# Replacements in a nanobody modelled against an ABM domain protein

The target was an ABM domain-containing protein from Xylariomycetidae.

Target sequence: MSGNLALTAVITLKAGKEKRFFELFQNCADYTTKNEPFVLIYELSQAGPEQGGKLTDVVVREVYENQAGFEKHMASGPVKAMIEAMGKEDLVESSRIVWQQPPKIGFSSRL

Starting nanobody, numbered sequentially rather than by an antibody scheme: QVQLVESGGGLAKPGGSLRLSCVATGTIGYVILRGWYRQAPGKDRELVAEIFRSGRITYADSVKGRFTISRDDAKNAVYLQMSDLKSEDTAVYYCNILAFPETGGKLQYRLYWGQGTRVTVSS

Backbone model:
Amino acid sequence: MSGNLALTAVITLKAGKEKRFFELFQNCADYTTKNEPFVLIYELSQAGPEQGGKLTDVVVREVYENQAGFEKHMASGPVKAMIEAMGKEDLVESSRIVWQQPPKIGFSSRL
Amino acid sequence: QVQLVESGGGLAKPGGSLRLSCVATGTIGYVILRGWYRQAPGKDRELVAEIFRSGRITYADSVKGRFTISRDDAKNAVYLQMSDLKSEDTAVYYCNILAFPETGGKLQYRLYWGQGTRVTVSS
Repeated sequence: MSGNLALTAVITLKAGKEKRFFELFQNCADYTTKNEPFVLIYELSQAGPEQGGKLTDVVVREVYENQAGFEKHMASGPVKAMIEAMGKEDLVESSRIVWQQPPKIGFSSRL
Repeated sequence: QVQLVESGGGLAKPGGSLRLSCVATGTIGYVILRGWYRQAPGKDRELVAEIFRSGRITYADSVKGRFTISRDDAKNAVYLQMSDLKSEDTAVYYCNILAFPETGGKLQYRLYWGQGTRVTVSS
């Protein structure tokens, strides 16, 4: 039985590459918002500098209705363009992607 | 280092058939999709077909019913059987792979491309 597919990624960008990465991610987010209702969450946040974070550190959170939704998103033009540019322009220093089971502890939102 | 090598292109007459092959060398990681694109002179590269890890397949409308994509995961290969060829199918055909490398300091998705194989359909 398929449930939602969820991932969180922590990405360290190469210094000076932040604007370019955000431009590419924005293109994906715009496309996703308009065309992909099966993408339930699609967001990027920078690390908080007041909490000691570096602005080259970003956190991406993505939730898809199911495997088919994830595959459609990954095959989309904006996503393929972003992935190609990330490699060719060497935008990422490091990253870690965690595919998540449904939440086991706590709650998702009170806000 | 991942390399994709296409083969099977060549000359065909309208109505004919060709079978393209693409074999990947090196360690790819977790493959999300394999696909075929084509580019005719003076035109943008366009999707022809792709096959996802799940087995789901997508075809361009212009090739539905005439082309069949398949894969052999053990050989790191993807194929395109082209039937009922038309002059508008003339192009350089490129295979690609979208994958997530399993290890390494840069754990990010990669889009790999082959160098292409030429298909010419002429009467």

All structures were computed, and the effect of each replacement was inferred from those predictions rather than measured.

## Y109R/L111V

In the nanobody's CDR3, Y109 lay against target M74, I83 and I97, while L111 only grazed target K80, I83 and E84. Predicted binding was far weaker, and the starting sequence remained the working design. The mutant had no reliable pose from which to read contacts. Arginine may have put a charge among nonpolar side chains, but the shorter valine could also have contributed.

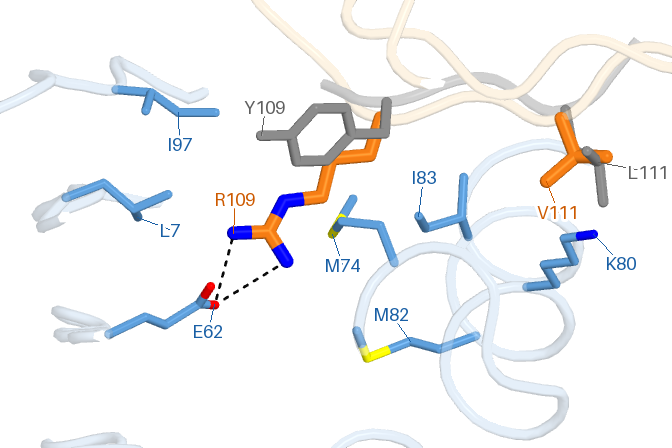
Y109R/L111V near target M74, K80, I83 and I97, with old side chains in gray, new ones in orange and target residues in blue. Only one of the repeated predictions is pictured each time, with dashes for its possible hydrogen bonds; the text counts only contacts that most of the models share.

## L111D

This time L111, with its glancing contacts to target K80, I83 and E84, was replaced alone. The modelled interaction got much weaker, again without a trustworthy pose. A carboxylate beside I83 and the acidic E84 was plausibly unwelcome, even with K80 nearby.

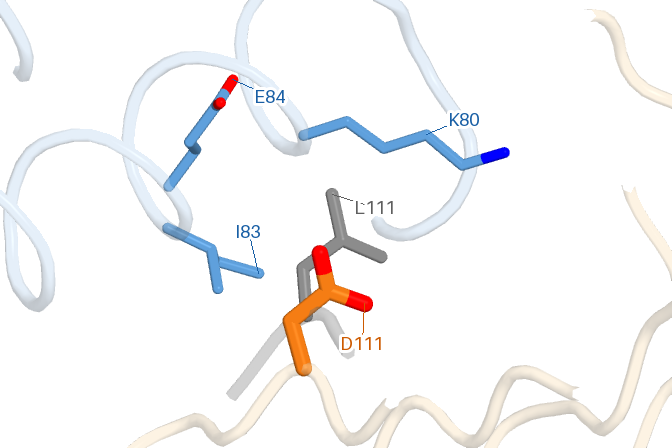
L111D beside target K80, I83 and E84.

## S54V

S54, in CDR2, hydrogen-bonded to the target's helical E71 through both its backbone and its hydroxyl. Valine was predicted to destabilize the complex severely, and the nanobody could not be placed with confidence. Removing the hydroxyl probably deprived E71 of a well-positioned donor.

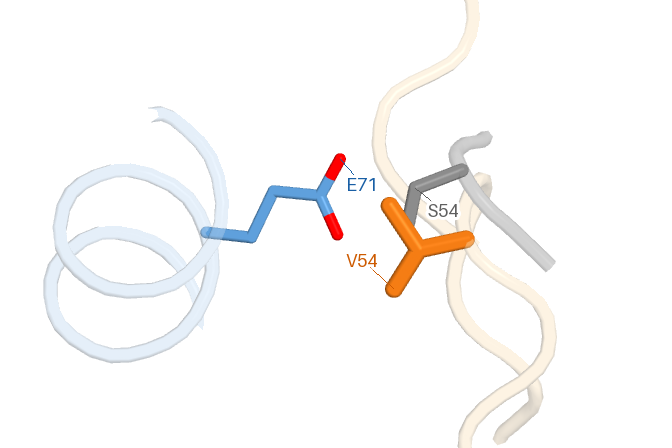
S54V next to target E71.

## F100I/Q108M

In CDR3, F100 rested on target I97, and Q108 on target M86 and V92. Predicted binding was stronger, and this mutant became the working design.

I100 touched both I97 and W99 on the target's strand. M108 met A9 and I97, and its backbone bonded to S95. Nearby, nanobody K106 gained backbone hydrogen bonds to S95, while L107 lost its own and settled against target M86. Flexible, nonpolar methionine may have suited this surface better than an amide, although neither replacement was tested alone.

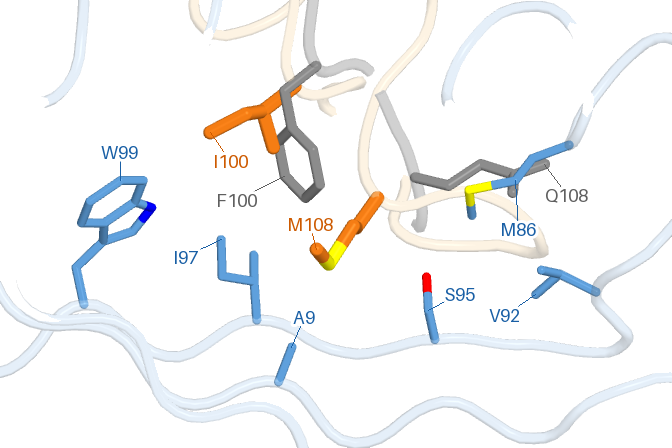
F100I/Q108M among target A9, M86, V92, S95, I97 and W99.

## R53N/M108H

R53 in CDR2 only brushed target E71, whereas M108 contacted A9, I97 and S95. The pair was predicted to diminish binding and was dropped. N53 stayed marginal. H108 kept S95 and I97 but lost A9, and nanobody K106 lost its bonds to S95. A rigid, polar ring may have fitted less well, or the loss of a positive charge near E71 may have mattered.

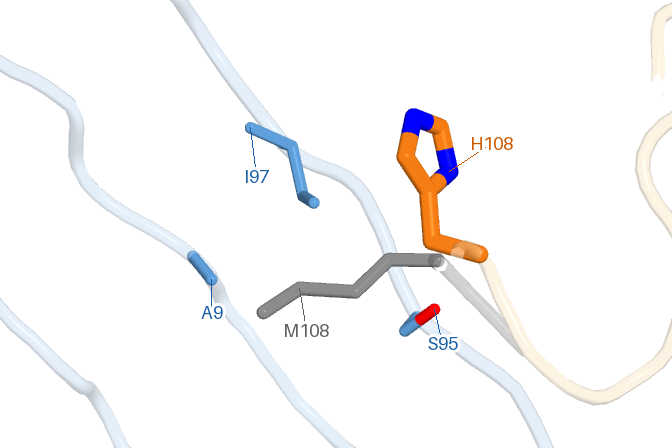
M108H with target A9, S95 and I97.

## Y109P

In the working design, Y109 leaned on the target's helical M74 and I83. The modelled interaction got stronger with proline, which was carried forward.

P109 kept both contacts, so they did not require an aromatic ring. The backbone bonds to target S95 shifted from nanobody K106 to L107, which left M86, and K106 now bonded to the backbone of target V92. Proline probably offered enough nonpolar surface while restraining CDR3 in a shape that suited the strand.

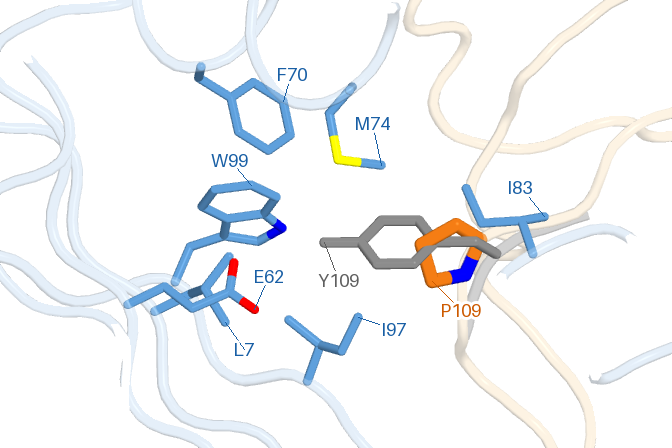
Y109P amid target F70, M74, I83 and I97.

## S54V/M108L

S54 still held target E71 by backbone and side chain, and M108 now sat against target V92. Predicted binding was weaker, so both were retained.

V54 kept the backbone bond and touched Q67, A68 and E71, but had no hydroxyl to offer. L108 contacted V92 and S95, while nanobody L107 lost its main-chain pairing with S95. The added packing apparently did not repay the missing hydrogen bonds, though the cost could not be divided between the replacements.

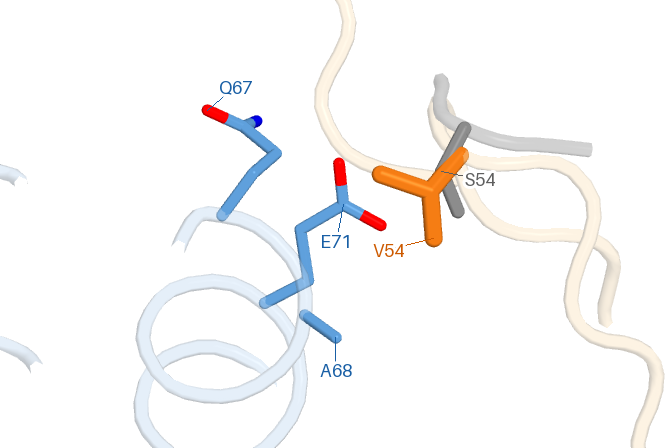
S54V alongside target Q67, A68 and E71.

## F52D/P109W

F52 in CDR2 covered target E71 and A75, and P109 touched target M74 and I83. The combination was predicted to diminish binding sharply and was discarded.

D52 lost A75 and brought a negative charge close to E71. W109 reached further, adding F70 and I97, but nanobody I100 lost I97 and L107 lost its main-chain pairing with S95. Charge repulsion and a CDR3 displaced by the bulky indole were both plausible causes.

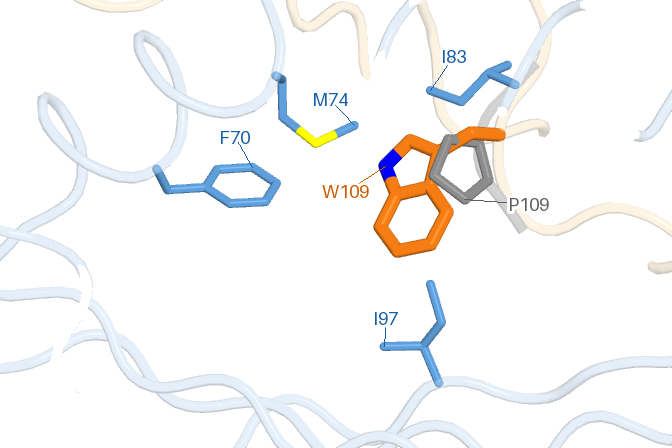
P109W against target F70, M74, I83 and I97.

## L98Y/M108L

L98 in CDR3 nestled against target M74 and I83, with M108 on target V92. The modelled interaction got far weaker, leaving the working design unchanged.

Y98 kept both contacts and bonded to the M74 backbone, while L108 touched I11, M86, V92 and S95. However, nanobody L33 came away from target A75, and L107 lost its main-chain pairing with S95. The new side chains may have gained local contacts by pushing their neighbours out of place.

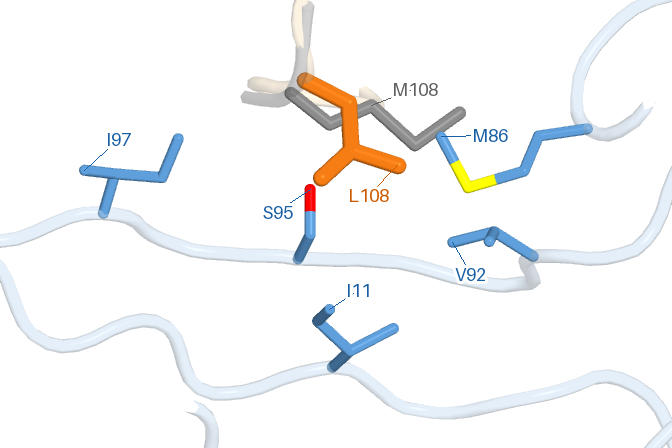
M108L surrounded by target I11, M86, V92, S95 and I97.

## F52Y/S54N

Both positions faced target E71, F52 by packing on it and on A75, and S54 by hydrogen bonding. Predicted binding was much weaker, and neither replacement was kept. Y52 preserved the packing, but N54 lost both bonds and merely skimmed A68 and E71. Nanobody I100 also left target I97. Loosening the hold on E71 was a likely cause, although tyrosine's added hydroxyl could have played a part.

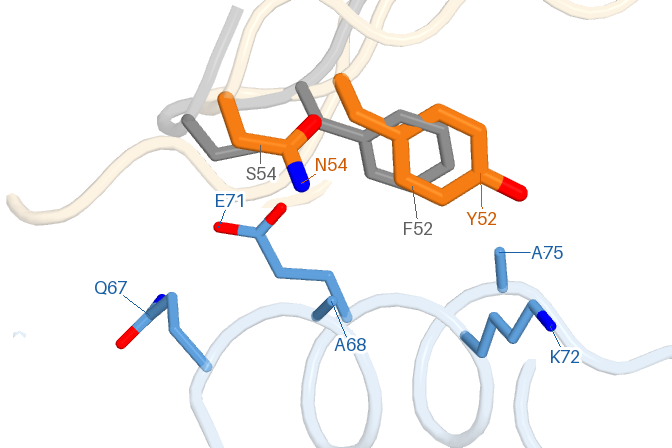
F52Y/S54N facing target A68, E71, K72 and A75.

## I32W/K106H

I32 in CDR1 contacted target F70 and M74. K106 in CDR3 formed a salt bridge with target D90, bonded to the V92 backbone and lay along E93, though it was also near the like-charged K14. These replacements were predicted to destabilize the complex greatly and were rejected.

W32 touched Q67, F70 and W99 but lost M74, and H106 touched only S94. Nanobody G105 lost its main-chain bond to S95, and I100 lost I97. Histidine probably lacked the reach and charge to engage D90, while tryptophan may have been too large.

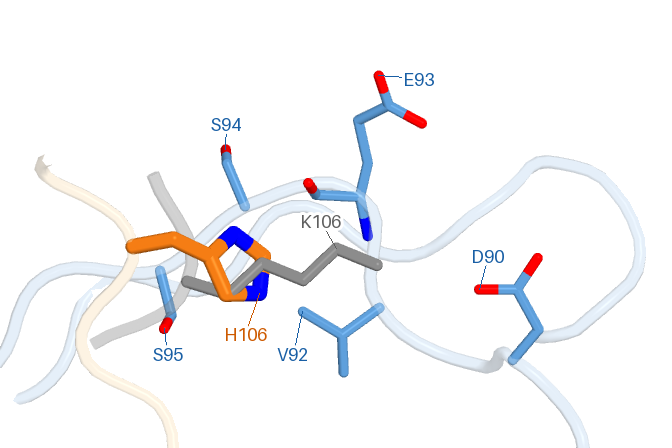
K106H near target D90, V92, E93, S94 and S95.

## I32S/E50Y

I32 rested on target F70 and M74, and E50 in CDR2 made a salt bridge with target K80. Predicted binding fell steeply, no dependable pose emerged, and the working design stood. Serine removed nonpolar bulk and tyrosine removed a complementary charge, so either could have been responsible.

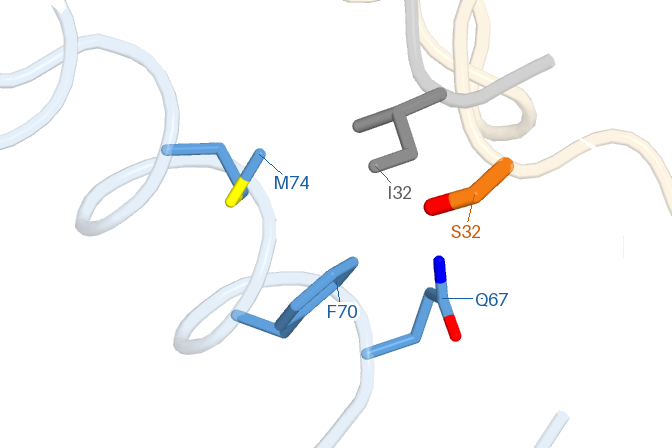
I32S by target Q67, F70 and M74.

## G105L/P109R

G105 in CDR3 paired through its backbone with that of target S95, and P109 lay on target M74 and I83. The modelled interaction got much weaker, and the mutant was set aside.

R109 kept that packing and even found a salt bridge with target E62. Yet L105 scarcely reached S95, nanobody L107 lost its bonds to it, and K106 lost the V92 backbone. Disrupted pairing along the strand probably outweighed the new ion pair.

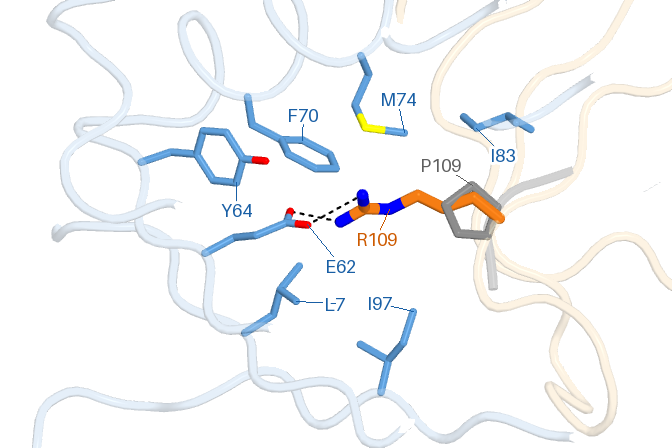
P109R with target E62, F70, M74, I83 and I97.

## G105P/L107E

G105 and L107 both made main-chain hydrogen bonds with target S95, and L107 also lay along target R96. Together the replacements were predicted to boost binding, and they entered the working design.

The bonds to S95 survived. E107 kept the R96 contact and added a hydrogen bond to the backbone of target I97. Proline may have stiffened the loop, and glutamate plausibly suited a site beside arginine, although no salt bridge appeared in this model. Their contributions were not separated.

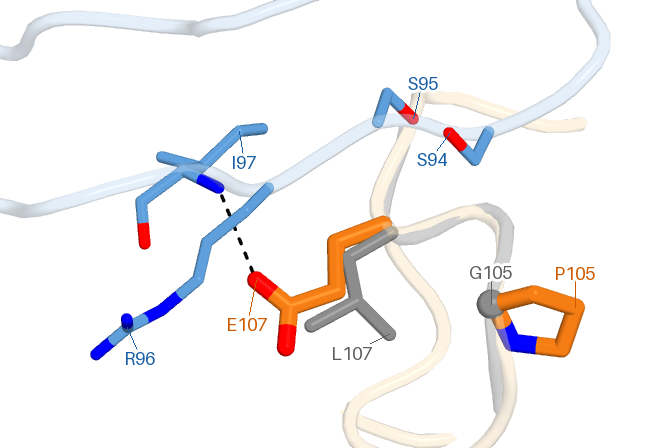
G105P/L107E along target S94, S95, R96 and I97.

## R56E/L111I

R56 in CDR2 had begun in a salt bridge with target E71, but by now only grazed A68, E71 and K72. L111 had settled against target K80 and I83. Predicted binding was essentially unchanged, and the pair was not adopted.

E56 made no persistent contact, I111 added E84, and nanobody E107 formed a salt bridge with target R96. Position 56 seemed peripheral enough by then to tolerate a charge reversal.

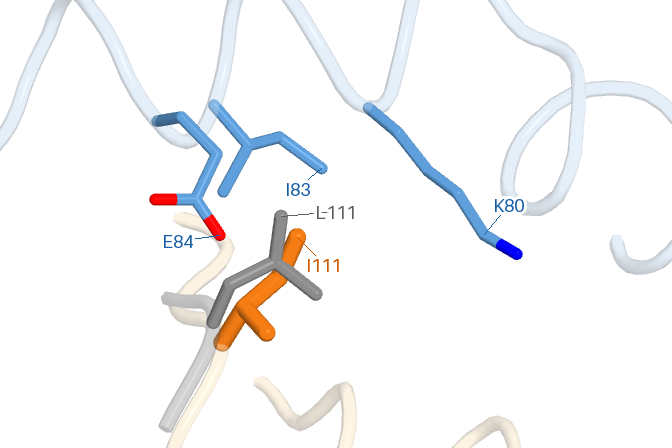
L111I next to target K80, I83 and E84.

## L111I

Here L111, on target K80 and I83, was replaced alone. The modelled interaction stayed about the same, so leucine remained. I111 again kept both contacts and added E84. Set against the aspartate result, this suggested that nonpolar bulk mattered more than branching. It also implied that R56E had had little effect.

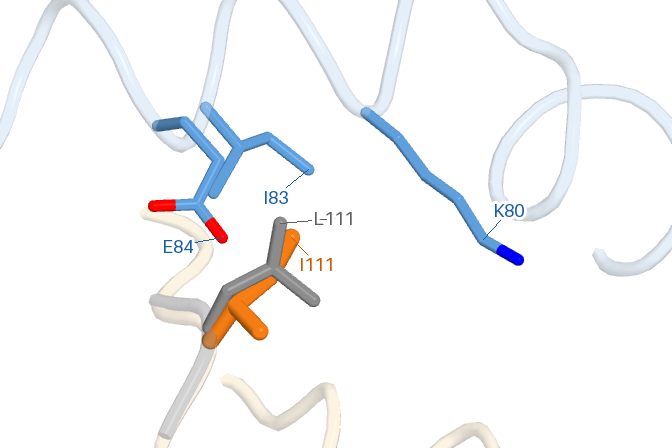
The single replacement L111I with target K80, I83 and E84.

## S54N

S54, with its backbone and side-chain bonds to target E71, was now replaced alone by asparagine. This was predicted to diminish binding, and serine stayed. N54 touched E71 and bonded to it through the amide, but the backbone bond disappeared. Of the residues tried, only serine appeared to combine a donor with a side chain short enough to keep the backbone engaged.

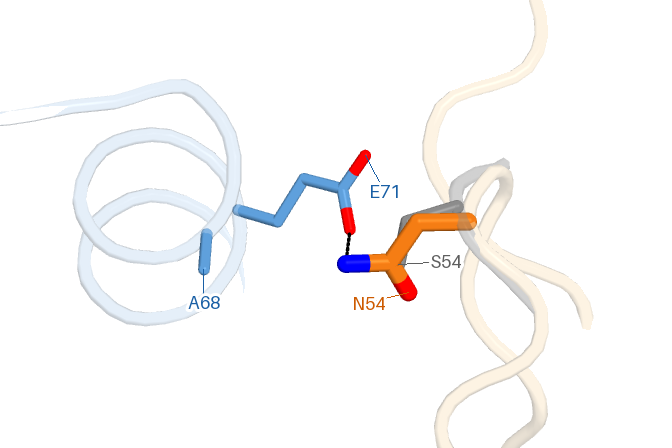
S54N beside target A68 and E71.

## E102Q

E102 in CDR3 had no lasting contact with the target. Glutamine left predicted binding about where it was and was not carried forward. Q102 likewise made no persistent contact, although nanobody L111 picked up target E84. The charge here was probably too far from the interface to matter.

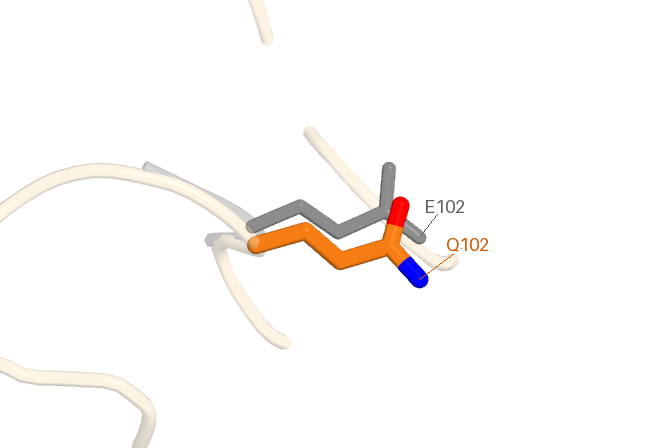
E102Q, with no target residue close enough to be drawn.

## L98Y/M108V

L98 contacted target M74 and I83, and M108 now touched target M86 and V92. Predicted binding was far weaker, so the working design was kept.

Y98 again bonded to the M74 backbone and also reached K80, while V108 retained only M86. Nanobody L33 once more lost target A75, and L111 lost K80 and I83. The repeated loss at A75 suggested that tyrosine crowded the helical surface, but both L98Y mutants also lacked M108, so tyrosine alone could not be blamed.

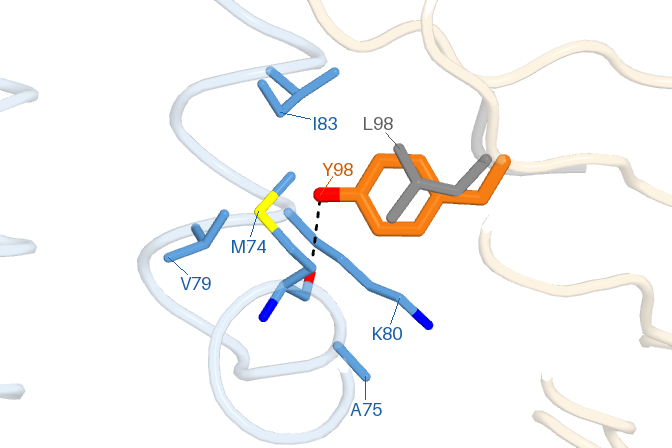
L98Y among target M74, A75, V79, K80 and I83.

## What the target wanted from a binder

The best design carried F100I/G105P/L107E/Q108M/Y109P. Its interface was modelled with confidence, and its predicted binding was far stronger than that of the starting nanobody.

Final sequence: QVQLVESGGGLAKPGGSLRLSCVATGTIGYVILRGWYRQAPGKDRELVAEIFRSGRITYADSVKGRFTISRDDAKNAVYLQMSDLKSEDTAVYYCNILAIPETGPKEMPRLYWGQGTRVTVSS

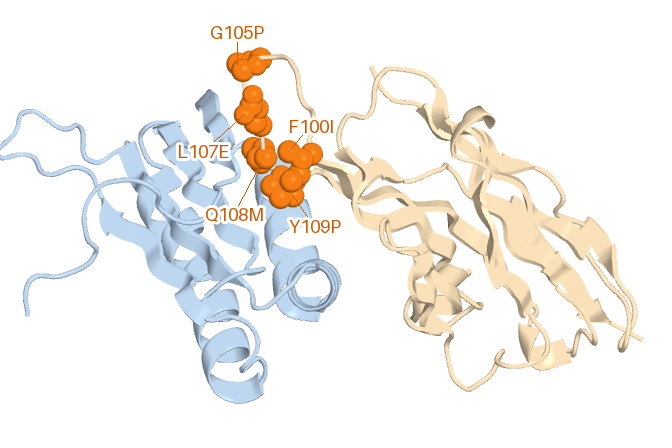
The whole final complex, with the target in pale blue, the nanobody in pale orange and side chains that differ from the start as orange spheres.

On the target's helices, the predictions favored compact nonpolar side chains: nanobody I32 on F70 and M74, L98 and P109 on M74 and I83, and leucine or isoleucine at 111. Nanobody L33 and F52 covered A75. Around this patch, nanobody S54 supplied a small donor for target E71, E50 and the framework's Y37 held K80, and the framework's W113 bonded to E84.

Along the target's strand, the predictions favored a CDR3 that kept its backbone paired with S95 through P105 and E107. Nanobody K106 provided a long positive side chain for D90, E107 a hydrogen bond to the I97 backbone, and I100 and M108 nonpolar contacts with I97 and with M86 and V92, respectively. Nanobody positions 56 and 102 tolerated changes of charge in the later models.

The predictions disfavored aspartate at 111 and valine or asparagine at 54. Mutants with large aromatics at 32 or 98, aspartate at 52, or arginine or tryptophan at 109 also fared poorly, though each carried a second replacement. Extra contacts generally brought no predicted benefit when the hold on target E71 or the pairing with S95 was lost.